The target is a DUF4160 domain-containing protein from Verrucomicrobiota.

Target sequence: MPVLSKFYGIVIRMVFTRAFAAHFHAIYGQCELMVGIAPLRVIQGDAPLRVQDMVLEWAAAHQRELLDDWIRCGSALPPLPIAPLQ

Starting minibinder: DNVHKELVKLLKEAAKVMKKKLSKKEIKFLNESFEGFKNGEIQEADILAALALRAGDKSLVKILKKIIKAAKKSPRYEDAVEAFQFALNELQ

A model of the two together, with the target as the first chain:
Amino acid sequence: MPVLSKFYGIVIRMVFTRAFAAHFHAIYGQCELMVGIAPLRVIQGDAPLRVQDMVLEWAAAHQRELLDDWIRCGSALPPLPIAPLQ
Amino acid sequence: DNVHKELVKLLKEAAKVMKKKLSKKEIKFLNESFEGFKNGEIQEADILAALALRAGDKSLVKILKKIIKAAKKSPRYEDAVEAFQFALNELQ
């Protein structure tokens, strides 16, 4: 699973699948969130509220880049890294 | 299912415009996603919306507005509406 960004102990990863709408994974220690991109929302998983807030804030600022990376992964291209939160 | 048929028709129109601007790999992806949507895989709308945005053709604005209007007729397409609305907002 390619890593798109890292910040504040959170690792952002993406793996393309047609089984789900466009999404990414946010990993924080033993916690994992599966987050939809459009609409932007937590699909699965749980994490401390501050982690969820940081992930959603970051994703809102980079929503276009996340969709572009989804398309790249679906086209057999590596995703581009995205600037960390702040 | 009149809403789905209307959406397929509008998305086919949008795809014709998108193909003018997309790479060969992106067109292959577009065709696969369109066929998936046509066959009932509504989650493919995310890819179709993202490709419309990547194509960047302003003539897609009018088509996207029609797609959103049609999709709002059924809750089946609630997430698709949001994806197309995001693409529309970014293109305008």

Every structure and every judgment of binding here comes from prediction, not measurement.

## Variant 1: positions 29 and 82

The first variant combines two binder mutations, Phe29 to Val in helix 2 and Glu82 to Ala in helix 5. Phe29 lies against the target's Phe16, Arg18, Ile71 and Gly74, and Glu82 against its Pro39.

The calculation favors the pair over the starting design, making this variant the current lead. Val29 trades the ring's contacts for target Ser75, while Ala82 still meets Pro39. Smaller side chains may let the surfaces settle together, though neither mutation can be credited alone.

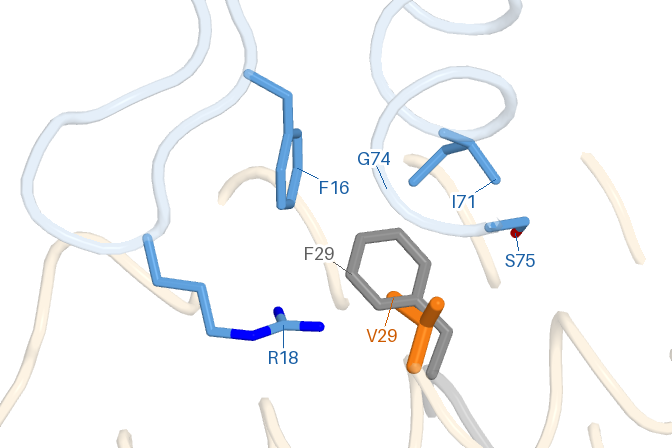
Phe29 to Val, with the old side chain gray, the new one orange, and target Phe16, Arg18, Ile71, Gly74 and Ser75 blue. Here and below, any dashes link polar atoms that lie close in one sampled model; the discussion ignores those that don't recur across predictions.

## Variant 2: position 46

Asp46 to Ser alters a helix 3 residue that touches target Ala21 and Ala22 and hydrogen-bonds to the Ala22 backbone.

This variant is expected to be a much stronger binder and becomes the current lead. Serine keeps the hydrogen bond and the Ala21 contact, probably without the cost of partly burying a charge. Nearby, target Arg18 loses a salt bridge to binder Glu32 and a hydrogen bond to Ser33, but gains a backbone hydrogen bond with Glu32 and contact with Ile47. Binder Ile47 leaves target Ile71, and Val29 reaches target Gly74.

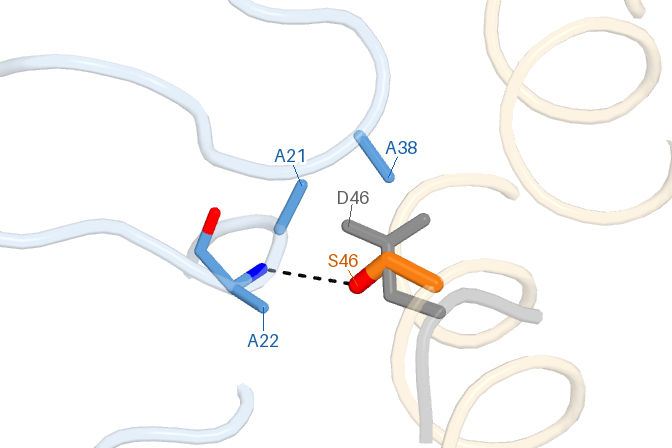
Asp46 to Ser, with target Ala21, Ala22 and Ala38.

## Variant 3: position 44

Glu44 to Ala removes a helix 3 side chain that rests against target Arg18 in a salt bridge.

Predicted binding is about the same, and the current lead stands. Ala44 has no lasting target contact, but binder Glu32 resumes its salt bridge with Arg18, so one acid may substitute for the other.

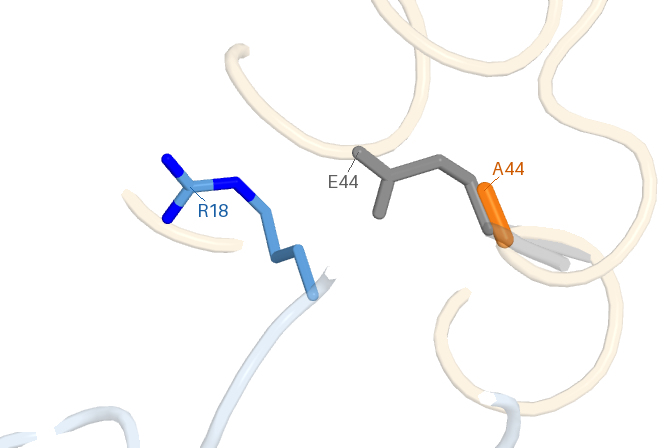
Glu44 to Ala, with target Arg18.

## Variant 4: positions 44 and 79

Glu44 to Asp shortens the same partner of target Arg18. Alongside it, Asp79 to Ile replaces a helix 5 residue that touches target Pro39 and forms a salt bridge with Arg41.

The pair is disfavored by the calculation and set aside. Asp44 keeps its salt bridge with less packing, whereas Ile79 loses both partners and only grazes target Ala21. Since position 44 tolerates alanine, the loss at 79 is the likelier cause, though it is not isolated.

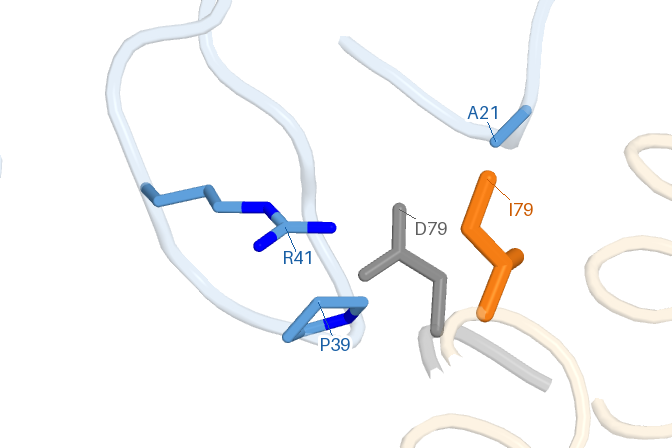
Asp79 to Ile, with target Ala21, Pro39 and Arg41.

## Variant 5: position 47

Ile47 to Arg places a long, charged side chain in helix 3, where isoleucine contacts target Phe16 and Arg18.

A much weaker binder is expected. Arg47 keeps both contacts and reaches target Trp70, but its positive charge lies close to Arg18. Binder Glu32 and Glu44 lose their packing against Arg18, and Gln43 loses target Ala19. Repulsion and crowding probably disturb this target loop.

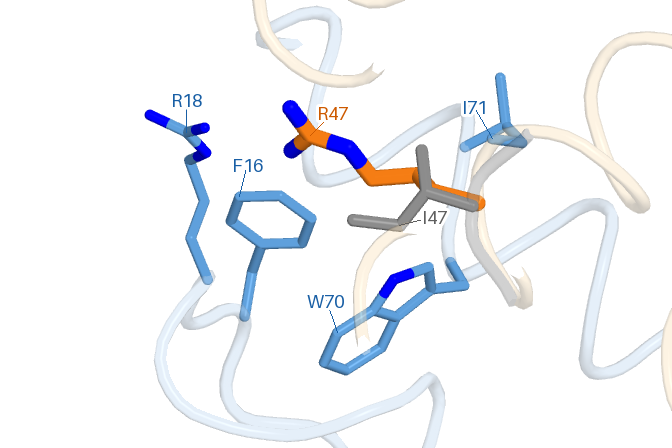
Ile47 to Arg, with target Phe16, Arg18, Trp70 and Ile71.

## Variant 6: positions 43 and 90

Gln43 to Leu in helix 3 accompanies Glu90 to Tyr in helix 5. Gln43 lies along target Ala19, Phe20 and Ala21 and hydrogen-bonds to the Arg18 backbone. Glu90 forms a salt bridge with target Arg64.

The calculation strongly disfavors the combination. Leu43 still lines the loop and Tyr90 rests against Arg64, but both polar interactions are gone. Packing alone seems a poor replacement, although the share of each mutation is unknown.

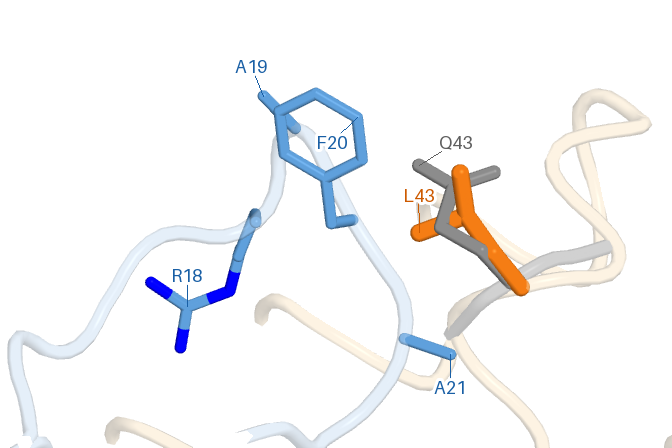
Gln43 to Leu, with target Arg18, Ala19, Phe20 and Ala21.

## Variant 7: position 50

Ala50 to Met enlarges a helix 3 residue facing Leu67 and Ile71 on a target helix.

The variant is expected to bind far more weakly than the current lead. Methionine finds no additional partners, while target Arg18 loses contact with binder Ile47 and swaps its backbone hydrogen bond with Glu32 for a salt bridge. Although its chemistry suits these hydrophobic neighbors, the longer side chain may wedge the helices apart.

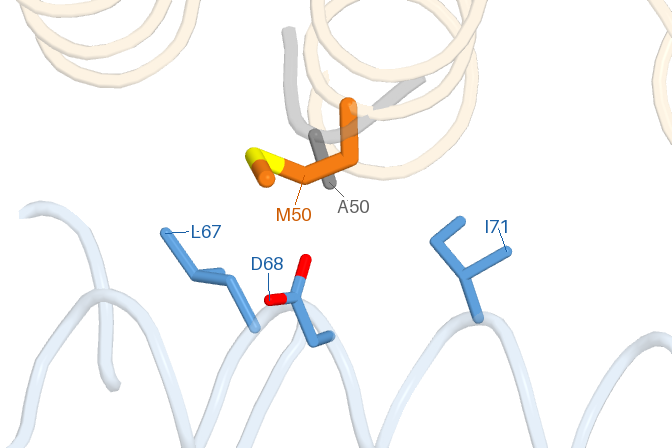
Ala50 to Met, with target Leu67, Asp68 and Ile71.

## Variant 8: position 47

Ile47 to Trp introduces an aromatic side chain where isoleucine meets target Phe16 and Arg18.

This mutation is heavily disfavored by the calculation. Trp47 adds contacts with target Thr17, Ala21 and Trp70 and a hydrogen bond to the Phe20 backbone. However, binder Gln43 loses its hold on target Arg18 and Ala19, and Glu32 exchanges packing against Arg18 for a salt bridge. The bulky ring appears to gain its contacts at its neighbors' expense.

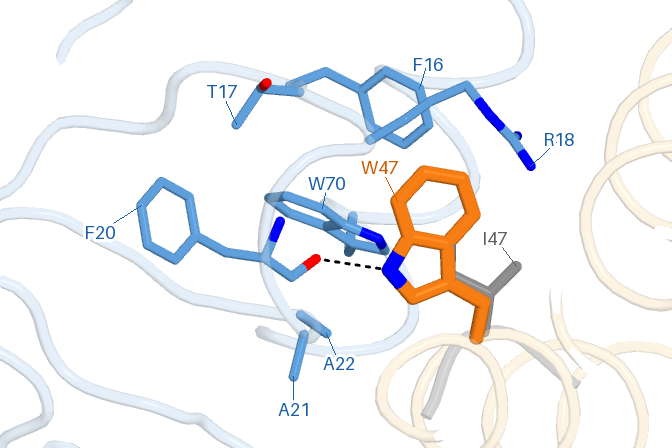
Ile47 to Trp, with target residues including Phe16, Arg18, Phe20 and Trp70.

## Variant 9: position 32

Glu32 to Tyr changes a helix 2 residue that leans on target Arg18 and shares a backbone hydrogen bond with it.

The prediction is for a weaker binder. Tyr32 still touches Arg18, but the hydrogen bond disappears. The ring may shift the local geometry, and it also removes a negative charge beside the arginine.

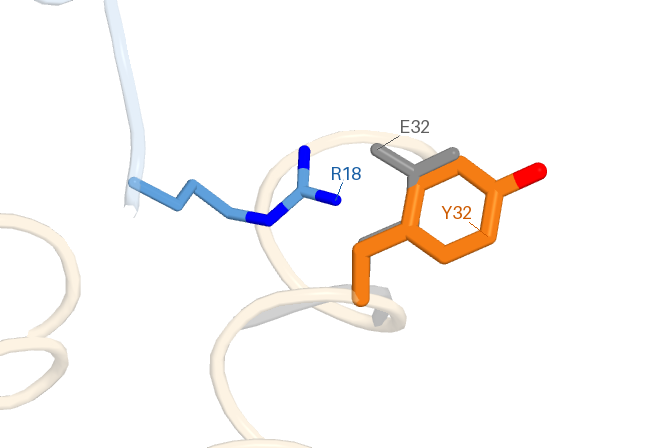
Glu32 to Tyr, with target Arg18.

## Variant 10: position 26

Glu26 to Lys reverses a charge in helix 2, at a residue that only brushes target Ile71 and Ser75.

The calculation disfavors it by a wide margin. Lys26 settles against Ile71, while binder Arg54 moves away from target Ile71 and Arg72, and binder Ile47 loses target Arg18. Lysine may displace Arg54 or add unwelcome positive charge, but the contacts do not clearly explain so large an effect.

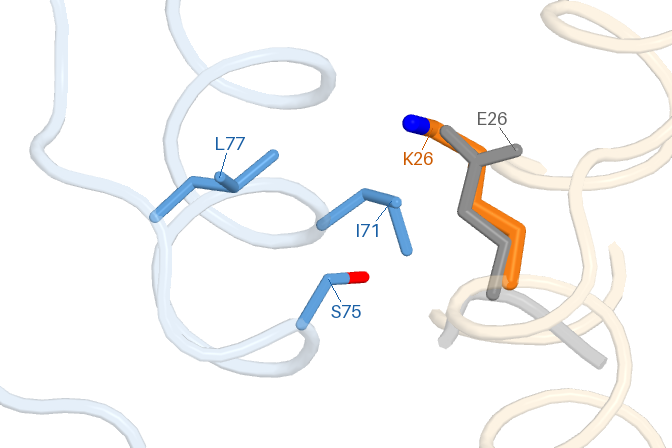
Glu26 to Lys, with target Ile71, Ser75 and Leu77.

## Variant 11: position 47

Ile47 to Thr puts a smaller branched side chain, bearing a hydroxyl, where isoleucine touches target Phe16 and Arg18.

Expected to be a stronger binder, this variant becomes the current lead, retaining Val29, Ser46 and Ala82. Thr47 keeps Phe16, gives up Arg18 and hydrogen-bonds to target Trp70, while binder Val29 also gains contact with Phe16. Arginine and tryptophan reach Trp70 too, so threonine's advantage probably lies in supplying a polar partner without extra bulk.

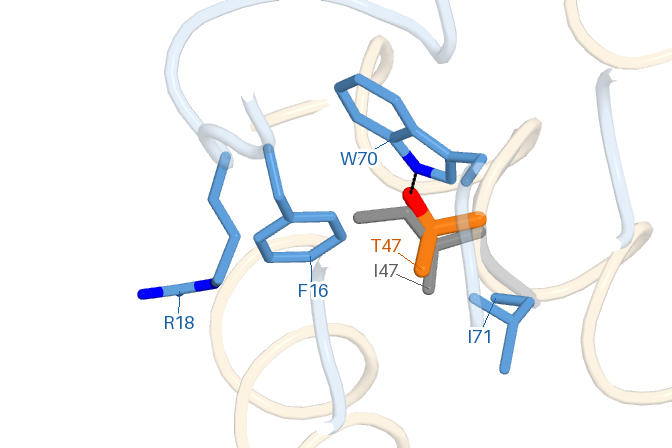
Ile47 to Thr, with target Phe16, Arg18, Trp70 and Ile71.

## Variant 12: position 26

Glu26 to Ala trims away the acid that skims target Ile71 and Ser75.

The calculation shows no clear preference, so glutamate stays. Alanine makes the same faint contacts. The acid thus seems dispensable, suggesting that the penalty for lysine comes from what lysine adds.

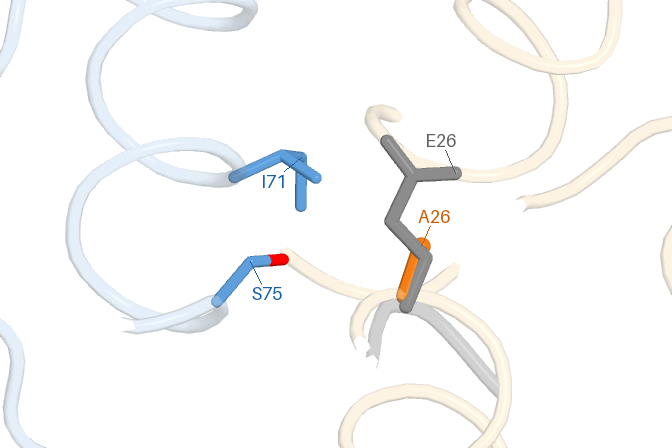
Glu26 to Ala, with target Ile71 and Ser75.

## Variant 13: position 43

Gln43 to Lys replaces the residue that hydrogen-bonds to the target's Arg18 backbone and lines Ala19, Phe20 and Ala21.

Expected binding hardly changes, and the current lead is kept. Lys43 covers the same three residues without the hydrogen bond, while binder Ser46 and Thr47 lose contact with target Ala21 and Phe16, respectively. That bond appears optional, which points to leucine itself or the Glu90 mutation as the difficulty in variant 6.

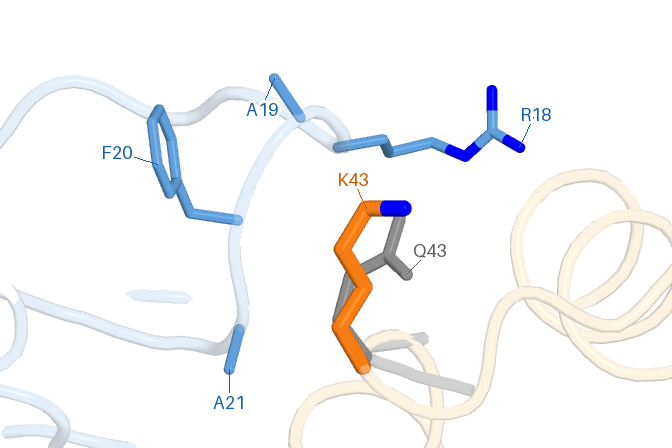
Gln43 to Lys, with target Arg18, Ala19, Phe20 and Ala21.

## Variant 14: position 50

Ala50 to Ser adds a hydroxyl to the side chain that meets target Leu67 and Ile71.

The mutation is neutral in the calculation and is not adopted. Ser50 retains only Ile71. Taken with methionine, this suggests that small size matters more here than hydrophobicity.

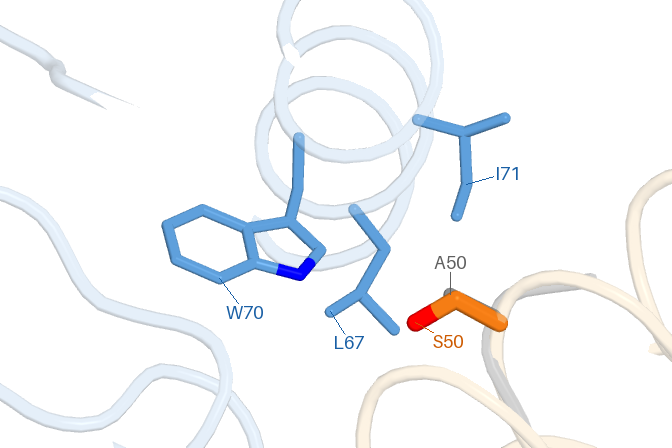
Ala50 to Ser, with target Leu67, Trp70 and Ile71.

## Variant 15: position 54

Arg54 to Tyr replaces a helix 3 residue that forms a salt bridge with target Asp68, touches Ile71 and lies near the positive Arg72.

The variant is expected to bind about as well as the current lead, which stays. Tyr54 lies against Asp68 and Ile71, and binder Glu90 loses its packing with target Arg64. Relief from charge repulsion may offset the lost salt bridge.

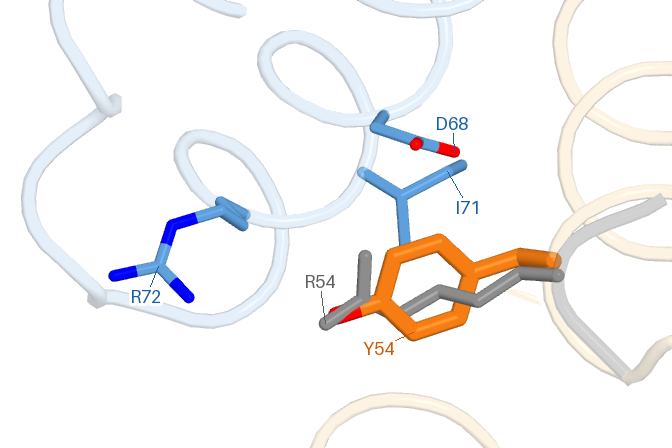
Arg54 to Tyr, with target Asp68, Ile71 and Arg72.

## Variant 16: positions 26 and 53

Glu26 to Leu is paired with Leu53 to Tyr. Glu26 has only glancing contact with target Ile71 and Ser75, while Leu53, in helix 3, rests on target Arg64.

Together they are expected to give a weaker binder. Leu26 meets Ile71, and Tyr53 contacts target Arg64 and Leu67, hydrogen-bonding to Asp68 and the Arg64 backbone. Elsewhere, binder Val29 shifts from target Phe16 to Ser75, Thr47 also loses Phe16, and Ser46 loses target Ala21. Gains along the target helix may pull the binder off the loop, though neither mutation can be singled out.

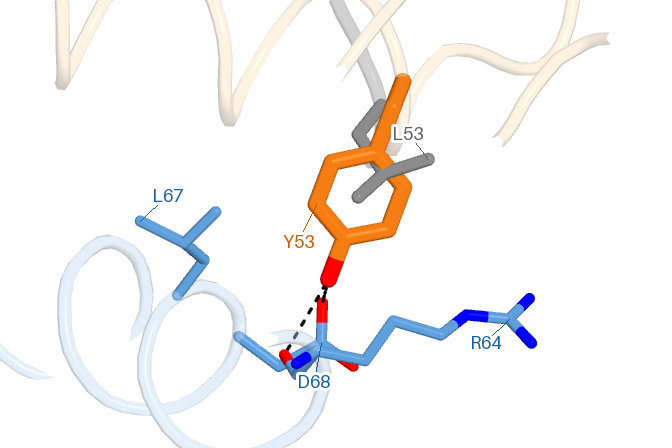
Leu53 to Tyr, with target Arg64, Leu67 and Asp68.

## Variant 17: positions 34 and 77

Phe34 to Tyr adds a hydroxyl in helix 2, and Tyr77 to Phe removes one from a binder loop. Neither original residue consistently touches the target.

The calculation is indifferent to the pair, and neither is carried forward. Both new rings also lack lasting target contact, which probably accounts for the result.

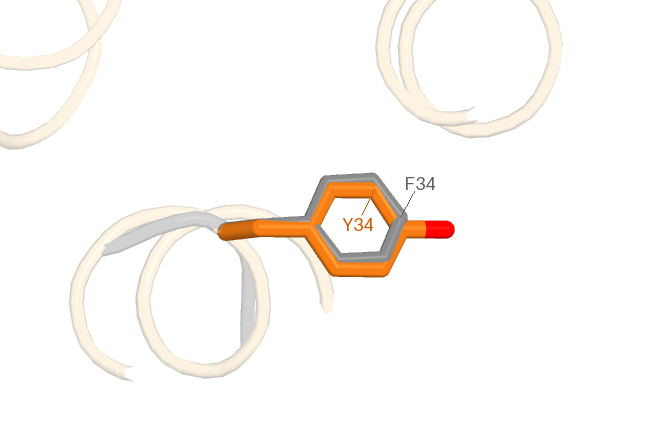
Phe34 to Tyr, with no target residue near enough to show.

## Variant 18: position 46

Ser46 to Lys lengthens the side chain that touches target Ala21 and hydrogen-bonds to the Ala22 backbone.

Far weaker binding is predicted. Lys46 keeps Ala21 but loses the hydrogen bond and brings its charge near target Arg41, while binder Ala83 parts from target Ala38. With both aspartate and lysine disfavored relative to serine, the site seems to suit a small, neutral hydrogen-bonding group.

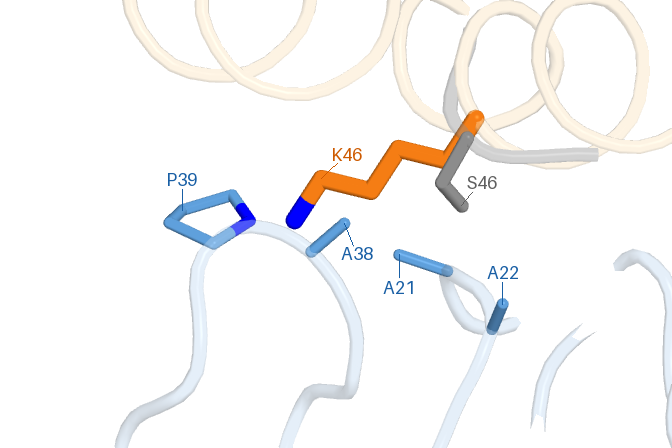
Ser46 to Lys, with target Ala21, Ala22, Ala38 and Pro39.

## Variant 19: position 53

Leu53 to Met gives a more flexible hydrophobic side chain to the position resting on target Arg64.

Computed binding is essentially level with the current lead, so leucine remains. Met53 adds target Leu67, while binder Val29 loses target Phe16 and Arg54 moves away from target Arg72. These gains and losses may cancel.

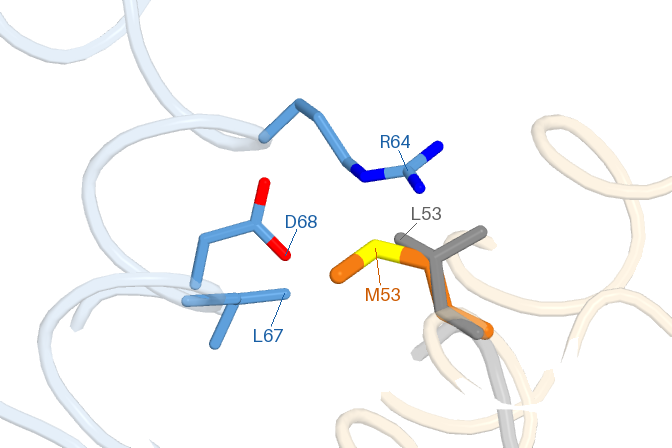
Leu53 to Met, with target Arg64, Leu67 and Asp68.

## What the predictions favor

The best design overall is variant 11, which carries Phe29 to Val, Asp46 to Ser, Ile47 to Thr and Glu82 to Ala. It is expected to be a much stronger binder than the starting design, and its interface is modelled with confidence.

Final sequence: DNVHKELVKLLKEAAKVMKKKLSKKEIKVLNESFEGFKNGEIQEASTLAALALRAGDKSLVKILKKIIKAAKKSPRYEDAVAAFQFALNELQ

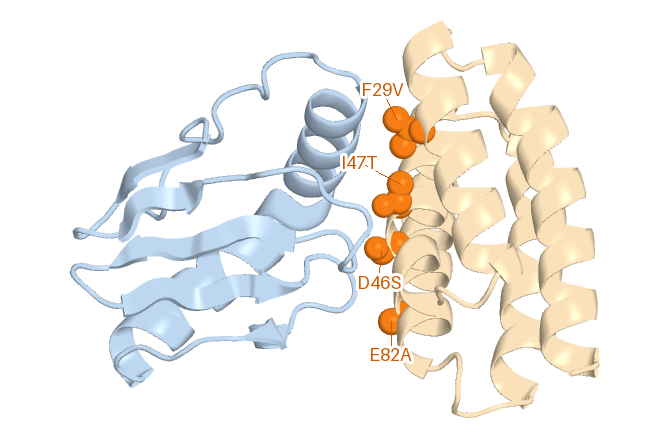
The final complex, with the target pale blue, the binder pale orange, and side chains that differ from the start as orange spheres.

The predictions favor compact side chains at the center of binder helix 3. Ser46 hydrogen-bonds to the target's Ala22 backbone, Thr47 touches its Phe16 and bonds to Trp70, and alanine or serine at position 50 fits against its Ile71.

Around this center, the favored design meets target arginines with acids: Glu32 and Glu44 at Arg18, Asp79 at Arg41, and Glu90 at Arg64. Glu44 is dispensable alone, and the evidence for Asp79 and Glu90 comes from paired mutations, as does that for the small Val29 and Ala82. Binder Leu51 and Phe86, never varied, add packing along the target helix. There is room for lysine at binder position 43, methionine at 53 and tyrosine at 54.

The predictions argue against bulk at binder positions 47 and 50, charge at 46, lysine at 26 and tyrosine at 32. They favor a close fit to both the target's Phe16 to Ala22 loop and its facing helix over large side chains that gain contacts while dislodging their neighbors.